Client: This site mixes greasy side chains, which favor burial, with acidic and polar ones, which need water or a partner. How does a nanobody cover the first kind without stranding the second?

Consultant: That is the problem posed by the hydrogenase formation protein HypC from the Asgard group. Every structure and change in binding here is computed, not measured.

Client: The target sequence is: MCLAIPGLVCEIISEKRVMVDITGVRREADTSLLEEPLDVGDYVLVHTGFIIQKLDPEQAKEDLKLWDEILSS

The starting nanobody is: QVQLVESGGGLVQPGGSLRLSCAASGSISHFVLMGWYRQAPGEQRESVASMLEGGSTLYADSVKGRFTISRDNAKNTVALQMNSLKPEDTAVYYCHAVSIDDDHASKYWGQGTQVTVSS

Modelled complex:
């Protein structure tokens, strides 16, 4: 639990909750810390169930590649 | 509470440099994220640079290579070194921080510091 993990928004559940795909696992995440709106397909950083930052797609893909390599080893 | 205090703004010529600093005070001793947003007149507030407690950094495309965020964990401070400043960097710059404790999350904003890049 301690580090922020990148994920992909795959469903808008409500005004303050979305479903995020994190390394192949779907989890609900709280959006109340964000100032920006989210849409399906946006990349985000998730910390302990909260979305703390919206990510640039290019940076998100690089971060996810690194995470995938770590988890596959 | 937590108070975020910015410093270092001012007037500078294009191509110049400024260093912004933000100090956090209060009862919360750690943040999962500290960083900077900016807002120009008539525009929405946008993220400029962020640093996570693990040391990872995020930058807006428009500032990559010119701005560098750094953090002093011992003092709960974050700084933004702004080089090669352009007129489009003119904005109020806000310090921003996020704290998460178990099931409680809070976001914090400073009052803002004006940066003006003009000849």
């Amino acid at each position: 639990m301690c580090l922020a993990i990148p994920g992909l928004v795959c469903e808008i559940i409500s005004e303050k909750r979305v479903m995020v795909d994190i390394t192949g696992v779907r989890r609900e995440a709280d959006t109340s810390l964000l100032e920006e709106p989210l849409d399906v397909g946006d990349y985000v950083l998730v910390h302990t169930g909260f979305i703390i930052q919206k990510l640039d797609p290019e940076q998100a893909k690089e971060d996810l590649k690194l995470w995938d390599e770590i988890l596959s080893s | 509470q937590v108070q975020l205090v910015e410093s270092g703004g001012g007037l500078v010529q294009p191509g110049g440099s400024l260093r912004l600093s933000c100090a956090a005070s209060g009862s919360i001793s750690h943040f999962v994220l500290m960083g900077w947003y900016r807002q120009a007149p008539g525009e929405q507030r946008e993220s400029v640079a962020s640093m996570l407690e693990g040391g990872s950094t995020l930058y807006a495309d428009s500032v990559k290579g010119r701005f560098t965020i750094s953090r002093d964990n011992a003092k709960n401070t974050v700084a933004l070194q702004m080089n090669s400043l352009k007129p489009e960097d003119t904005a109020v710059y806000y310090c921003h921080a996020v704290s998460i404790d178990d099931d409680h999350a809070s976001k914090y904003w400073g009052q803002g510091t004006q940066v003006t890049v003009s000849s």

Numbering runs sequentially along each chain. What happens with binder leucine 58 to tyrosine, valine 98 to tryptophan and lysine 107 to tyrosine?

Consultant: Leu58, in CDR2, rests on target Gln53, Leu55 and Gln59. In CDR3, Val98 grazes target Leu33 and Ile52, while Lys107 lies against Leu33, hydrogen-bonds to the Ser32 backbone and forms a salt bridge with Glu35. Predicted affinity falls, and no reliable pose emerges. Crowding or the missing charge could be responsible. The start remains the parent sequence, the best so far, on which each step builds.

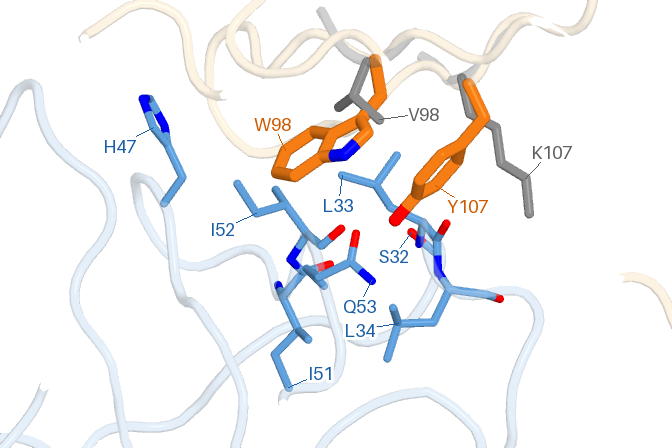
Binder lysine 107 to tyrosine and valine 98 to tryptophan, overlaid on the earlier pose near target Leu33 and Ile52, with old side chains gray, new ones orange and target residues blue. In every panel, a dashed line is a polar contact in that particular model; the description keeps to bonds found in a majority of the models.

Client: And valine 98 to isoleucine alone?

Consultant: From that same light contact, predicted affinity rises. Ile98 settles against target Leu33 and Ile52, its extra carbon probably filling a gap, and binder Tyr37 now meets target Glu36. The edit is kept.

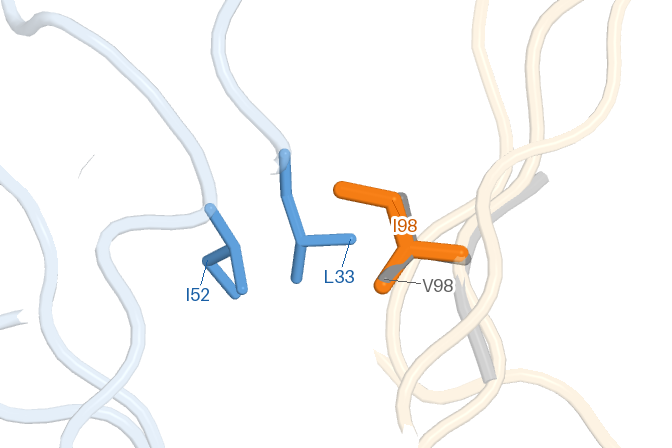
Binder valine 98 to isoleucine, beside target Leu33 and Ile52.

Client: Tyrosine 59 to leucine, isoleucine 100 to leucine and lysine 107 to tryptophan?

Consultant: Tyr59 brushes target Asp56, Ile100 in CDR3 covers target His47 and Phe50, and Lys107 pairs with target Glu35. The predicted loss is large, with no credible pose. Removing the salt bridge is again one suspect. The parent sequence stands.

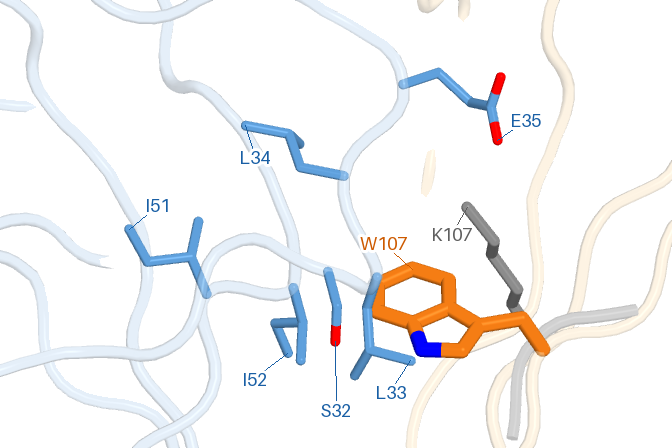
Binder lysine 107 to tryptophan, overlaid on the earlier pose near target Leu33 and Glu35.

Client: What about serine 50 to alanine?

Consultant: This CDR2 serine hydrogen-bonds to target Gln53. Predicted affinity is about the same. Alanine only skims Gln53, so the bond seems dispensable, perhaps because water serves equally well. The edit is not adopted.

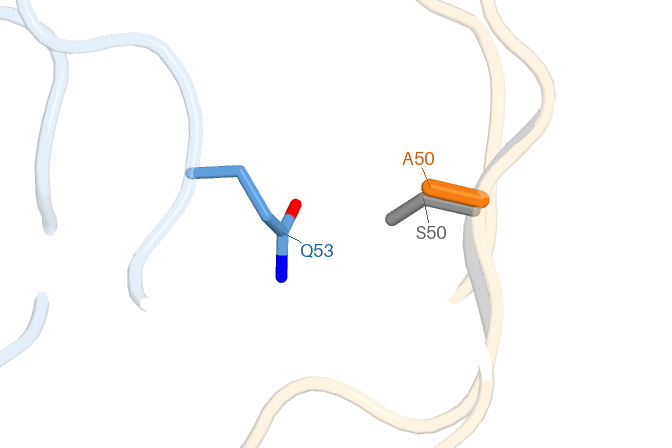
Binder serine 50 to alanine, beside target Gln53.

Client: Glutamate 53 to aspartate, leucine 58 to tyrosine and alanine 105 to glycine?

Consultant: Glu53 has no stable partner, Leu58 sits on target Gln53, Leu55 and Gln59, and Ala105 touches target Leu33 and Phe50. This variant is expected to be a stronger binder. Tyr58 spans target Leu45, Leu55, Gln59 and Asp63, hydrogen-bonding to the last. Binder Asp53 stays free and Gly105 loosens its contacts. A ring with a polar tip plausibly suits this mixed patch, though its share isn't isolated. All three edits carry forward.

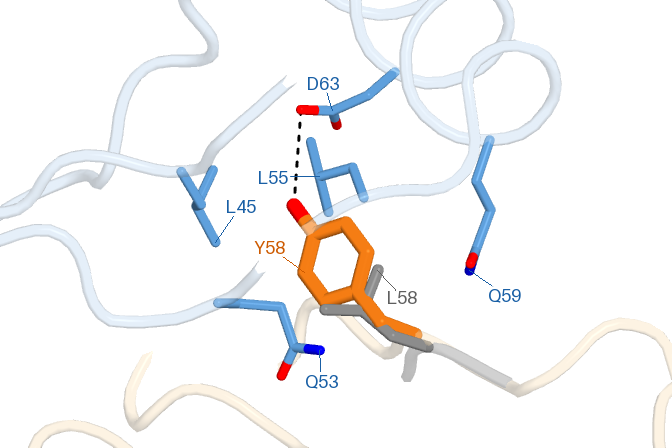
Binder leucine 58 to tyrosine, among target Leu45, Leu55, Gln59 and Asp63.

Client: Aspartate 53 to asparagine, threonine 57 to serine and tyrosine 59 to arginine?

Consultant: Asp53 is unengaged, Thr57 brushes target Gln59, and Tyr59 brushes target Asp56 and Gln59. Predicted affinity holds level. Ser57 makes a backbone hydrogen bond to Gln59, but Asn53 finds no partner and Arg59 stays peripheral, forming no salt bridge. None is kept.

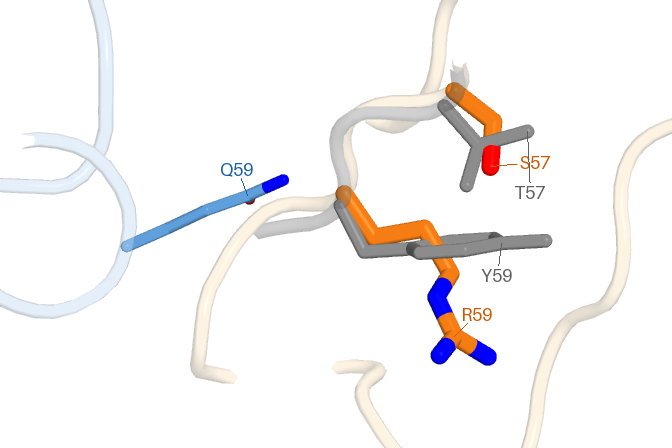
Binder tyrosine 59 to arginine and threonine 57 to serine, near target Gln59.

Client: Glycine 54 to alanine with isoleucine 98 to glycine?

Consultant: Gly54 has no lasting contact, while Ile98 presses on target Leu33 and Ile52. Predicted affinity falls sharply, without a dependable pose. Glycine likely leaves a hole on the hydrophobic patch, although Ala54 may contribute. Both are dropped.

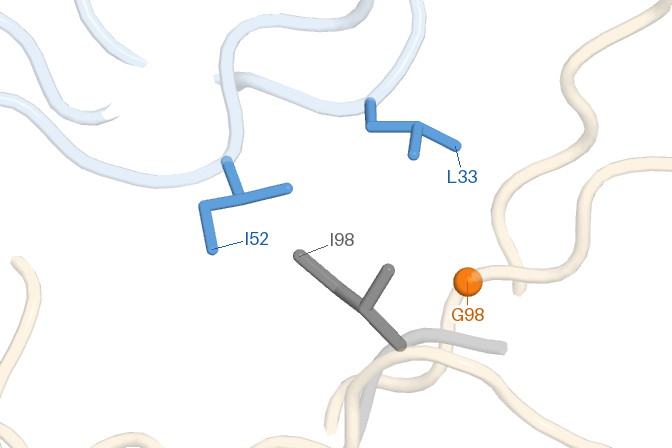
Binder isoleucine 98 to glycine, by target Leu33 and Ile52.

Client: Tyrosine 58 to aspartate, isoleucine 100 to leucine and aspartate 103 to proline?

Consultant: Tyr58 stretches from target Leu45 to Asp63, Ile100 contacts target Leu33, His47 and Phe50, and Asp103 grazes Phe50. A much weaker binder is expected, and its placement is uncertain. Asp58 would bring negative charge toward the target's leucines and acids, and proline may distort CDR3. The parent sequence stays.

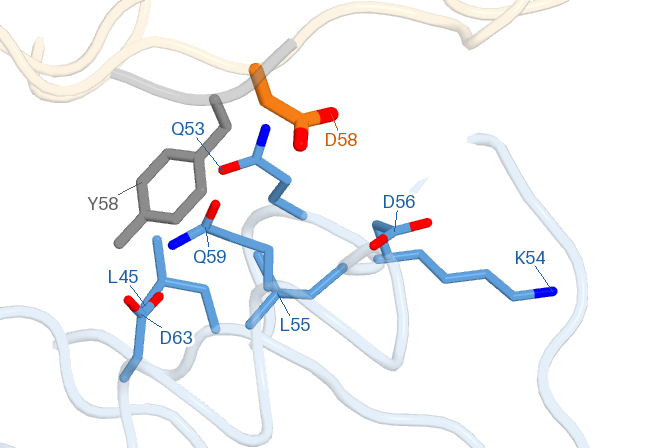
Binder tyrosine 58 to aspartate, near target Leu55, Asp56 and Asp63.

Client: Glycine 54 to proline, isoleucine 98 to leucine and lysine 107 to arginine?

Consultant: Gly54 is free, Ile98 bridges target Leu33 and Ile52, and Lys107 binds target Glu35. Predicted affinity is lower, so these are discarded. Pro54 reaches target Cys2, and Arg107 keeps the salt bridge while bonding to the target backbone at Leu33 and Leu34. Leu98, however, retains only Ile52, so side-chain shape may matter more than the added contacts.

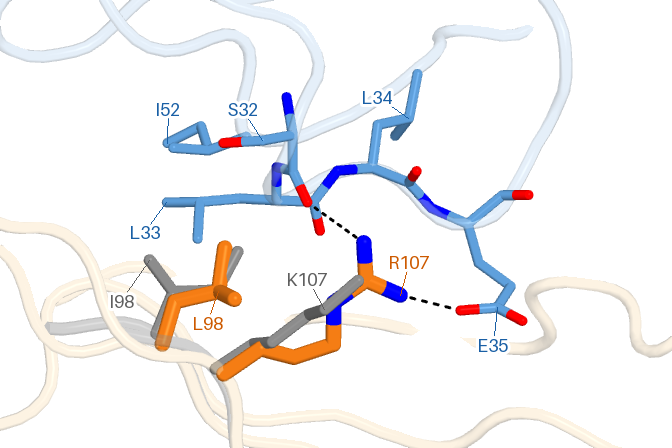
Binder lysine 107 to arginine and isoleucine 98 to leucine, near target Leu33, Glu35 and Ile52.

Client: Leucine 52 to glutamate, tyrosine 58 to aspartate and tyrosine 59 to serine?

Consultant: Leu52 leans on target Leu45, Tyr58 covers the neighboring patch, and Tyr59 skims target Asp56 and Gln59. A large predicted loss rules these out. Glu52 just reaches target Leu3 and Ala4, Asp58 holds only Leu55, and Ser59 disengages. Binder Tyr37 also loses target Glu36. Stripping so much nonpolar surface from CDR2 is a likely cause.

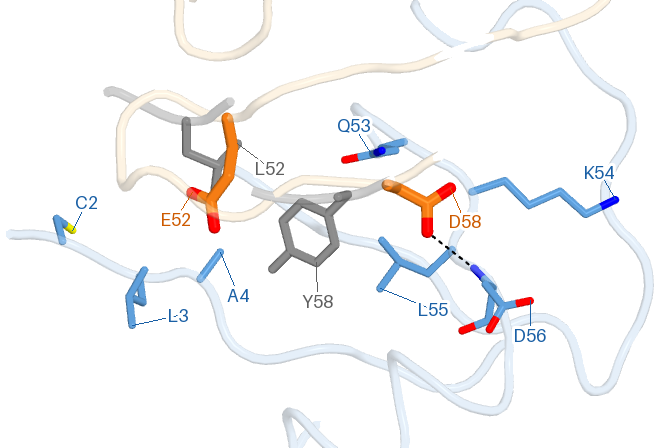
Binder tyrosine 58 to aspartate and leucine 52 to glutamate, near target Leu3, Ala4 and Leu55.

Client: Tyrosine 58 to tryptophan, isoleucine 100 to valine and lysine 107 to glutamine?

Consultant: Tyr58 bonds to target Asp63, Ile100 covers target Leu33, His47 and Phe50, and Lys107 pairs with target Glu35. Predicted affinity falls steeply, leaving no trustworthy pose. Three well-placed residues change together, so blame cannot be divided. Nothing carries forward.

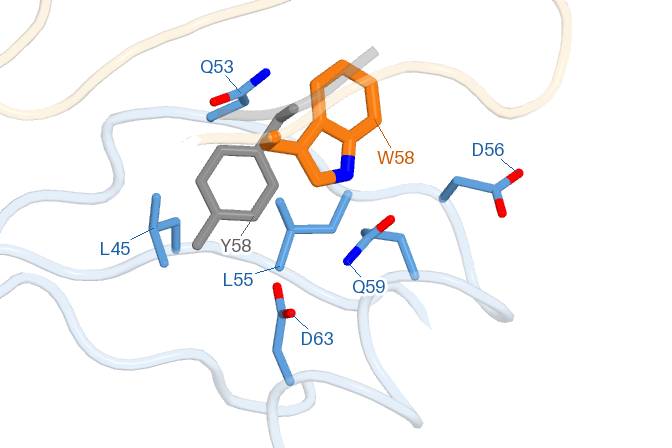
Binder tyrosine 58 to tryptophan, near target Leu45, Leu55 and Asp63.

Client: Phenylalanine 31 to leucine?

Consultant: Phe31, in CDR1, makes no steady target contact. Predicted affinity is essentially unchanged. Leucine makes none either, which probably explains why, and the parent sequence stands.

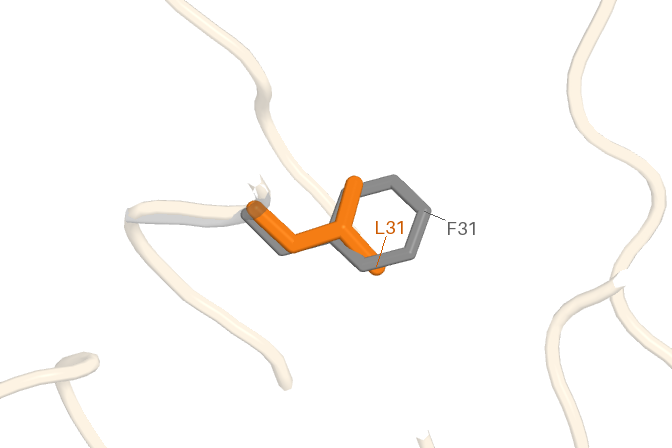
Binder phenylalanine 31 to leucine, with no target residue close enough to show.

Client: Isoleucine 98 to valine with isoleucine 100 to valine?

Consultant: Together the isoleucines cover target Leu33, His47, Phe50 and Ile52. The result is a predicted loss. Val98 keeps only Ile52 and Val100 only Phe50, so the shorter side chains apparently cannot span the patch. The isoleucines stay.

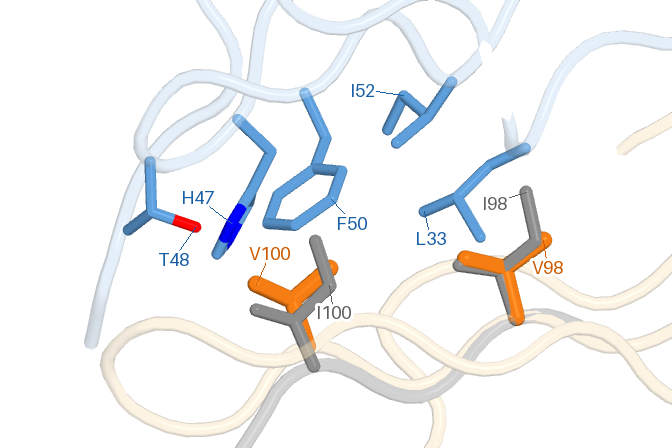
Binder isoleucines 98 and 100 to valine, facing target Leu33, His47, Phe50 and Ile52.

Client: Serine 56 to threonine with serine 99 to glutamate?

Consultant: Neither serine engages the target, and predicted affinity hardly moves. Their replacements also stay clear, and binder Ile100 picks up target Thr48 to no evident benefit. Neither edit is retained.

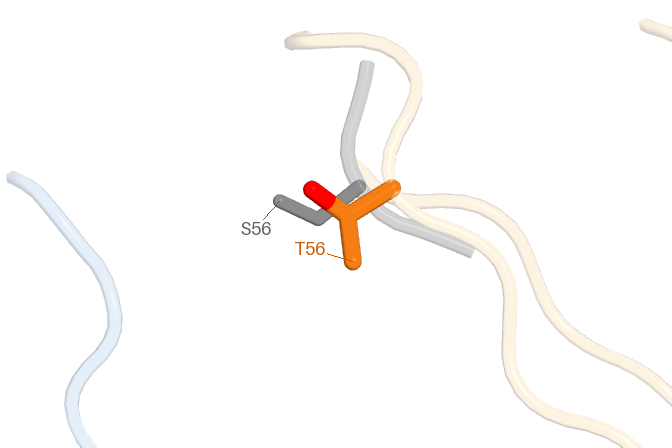
Binder serine 56 to threonine, with no target residue nearby.

Client: Serine 106 to tyrosine?

Consultant: Ser106 grazes target Leu33. There is no clear predicted change. Tyrosine touches it just as lightly, so the ring seems to bury little. Serine stays.

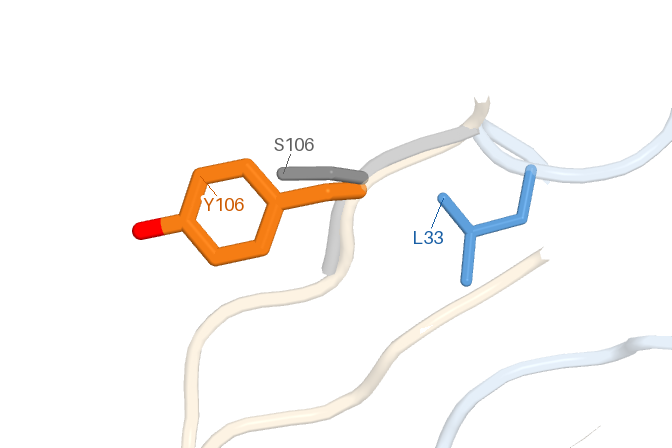
Binder serine 106 to tyrosine, near target Leu33.

Client: Serine 50 to alanine with leucine 52 to aspartate?

Consultant: Ser50 bonds to target Gln53 and Leu52 rests on target Leu45. Predicted affinity is higher, and both edits join the parent sequence. Ala50 skims Gln53, Asp52 lies against target Ala4, and binder Tyr58 loses its packing on target Gln59 and its bond to Asp63. Alanine alone was neutral in an earlier background, which hints at Asp52, but the contacts don't explain the gain.

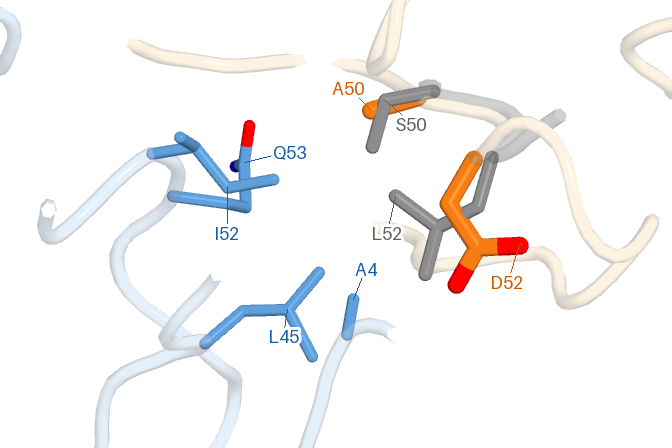
Binder leucine 52 to aspartate and serine 50 to alanine, near target Ala4, Leu45 and Gln53.

Client: Valine 32 to asparagine with aspartate 103 to lysine?

Consultant: Val32, in CDR1, touches target His47, and Asp103 brushes target Phe50. This is expected to be a weaker binder. Asn32 adds a hydrogen bond to His47, while Lys103 remains marginal. Burying an amide may cost more than the bond repays, though lysine could share the blame. Both are dropped.

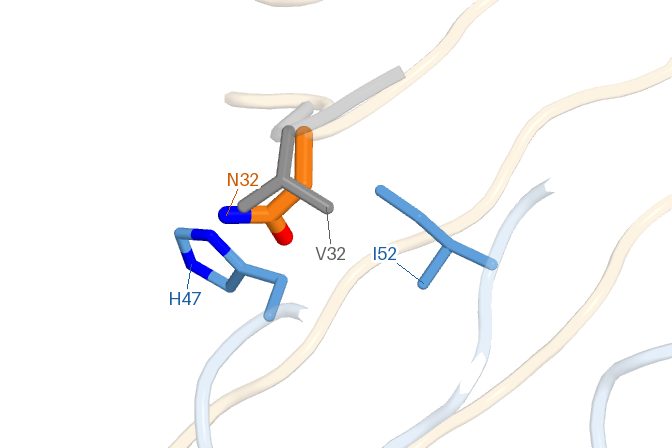
Binder valine 32 to asparagine, beside target His47 and Ile52.

Client: Phenylalanine 31 to leucine with threonine 57 to glutamate?

Consultant: Phe31 is still unengaged, and Thr57 now has a backbone hydrogen bond to target Gln59. The pair brings a predicted gain and is kept. Glu57 preserves that bond and Leu31 stays free. Elsewhere, binder Asp53 bonds to target His47, binder Tyr37 meets target Glu35, and binder Lys107 releases the target Ser32 backbone. The benefit may be indirect, through a small shift in fit.

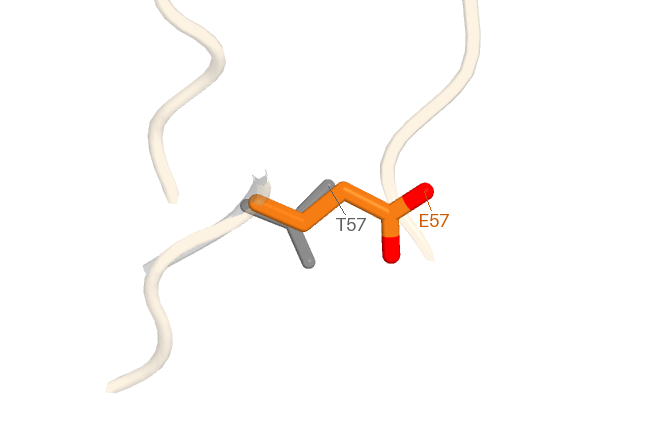
Binder threonine 57 to glutamate, with no target residue close enough to show.

Client: Which design is best overall?

Consultant: That last one, with a confident modelled interface and predicted affinity far above the start: QVQLVESGGGLVQPGGSLRLSCAASGSISHLVLMGWYRQAPGEQRESVAAMDDGGSEYYADSVKGRFTISRDNAKNTVALQMNSLKPEDTAVYYCHAISIDDDHGSKYWGQGTQVTVSS

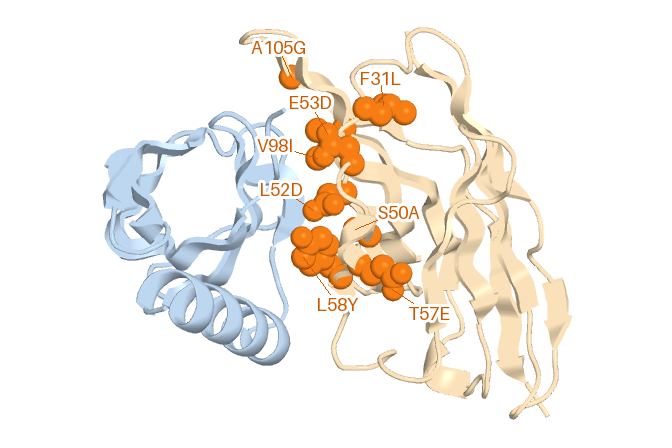
The final complex, target pale blue and binder pale orange, with side chains that differ from the start as orange spheres.

Client: So what does this target want?

Consultant: The predictions favor isoleucine at binder positions 98 and 100, with Val32 and Leu33 alongside, covering target Leu33, His47, Phe50 and Ile52. Isoleucine 98 has the cleanest support, since it improves the design alone. They also favor tyrosine at 58 over target Leu45 and Leu55, though its bond to Asp63 appears optional. At the acidic edge, binder Lys107 pairs with target Glu35, framework Tyr37 and Trp109 lie against that glutamate, and Tyr37 bonds to Glu36.

Acids at binder 52, 53 and 57 suit the best model, though each arrives with other edits. The predictions discourage shrinking or reshaping the isoleucines, putting aspartate at 58, and removing the charge at 107, with the caution that these also come from combined edits. An extra hydrogen bond is no guarantee of a predicted gain.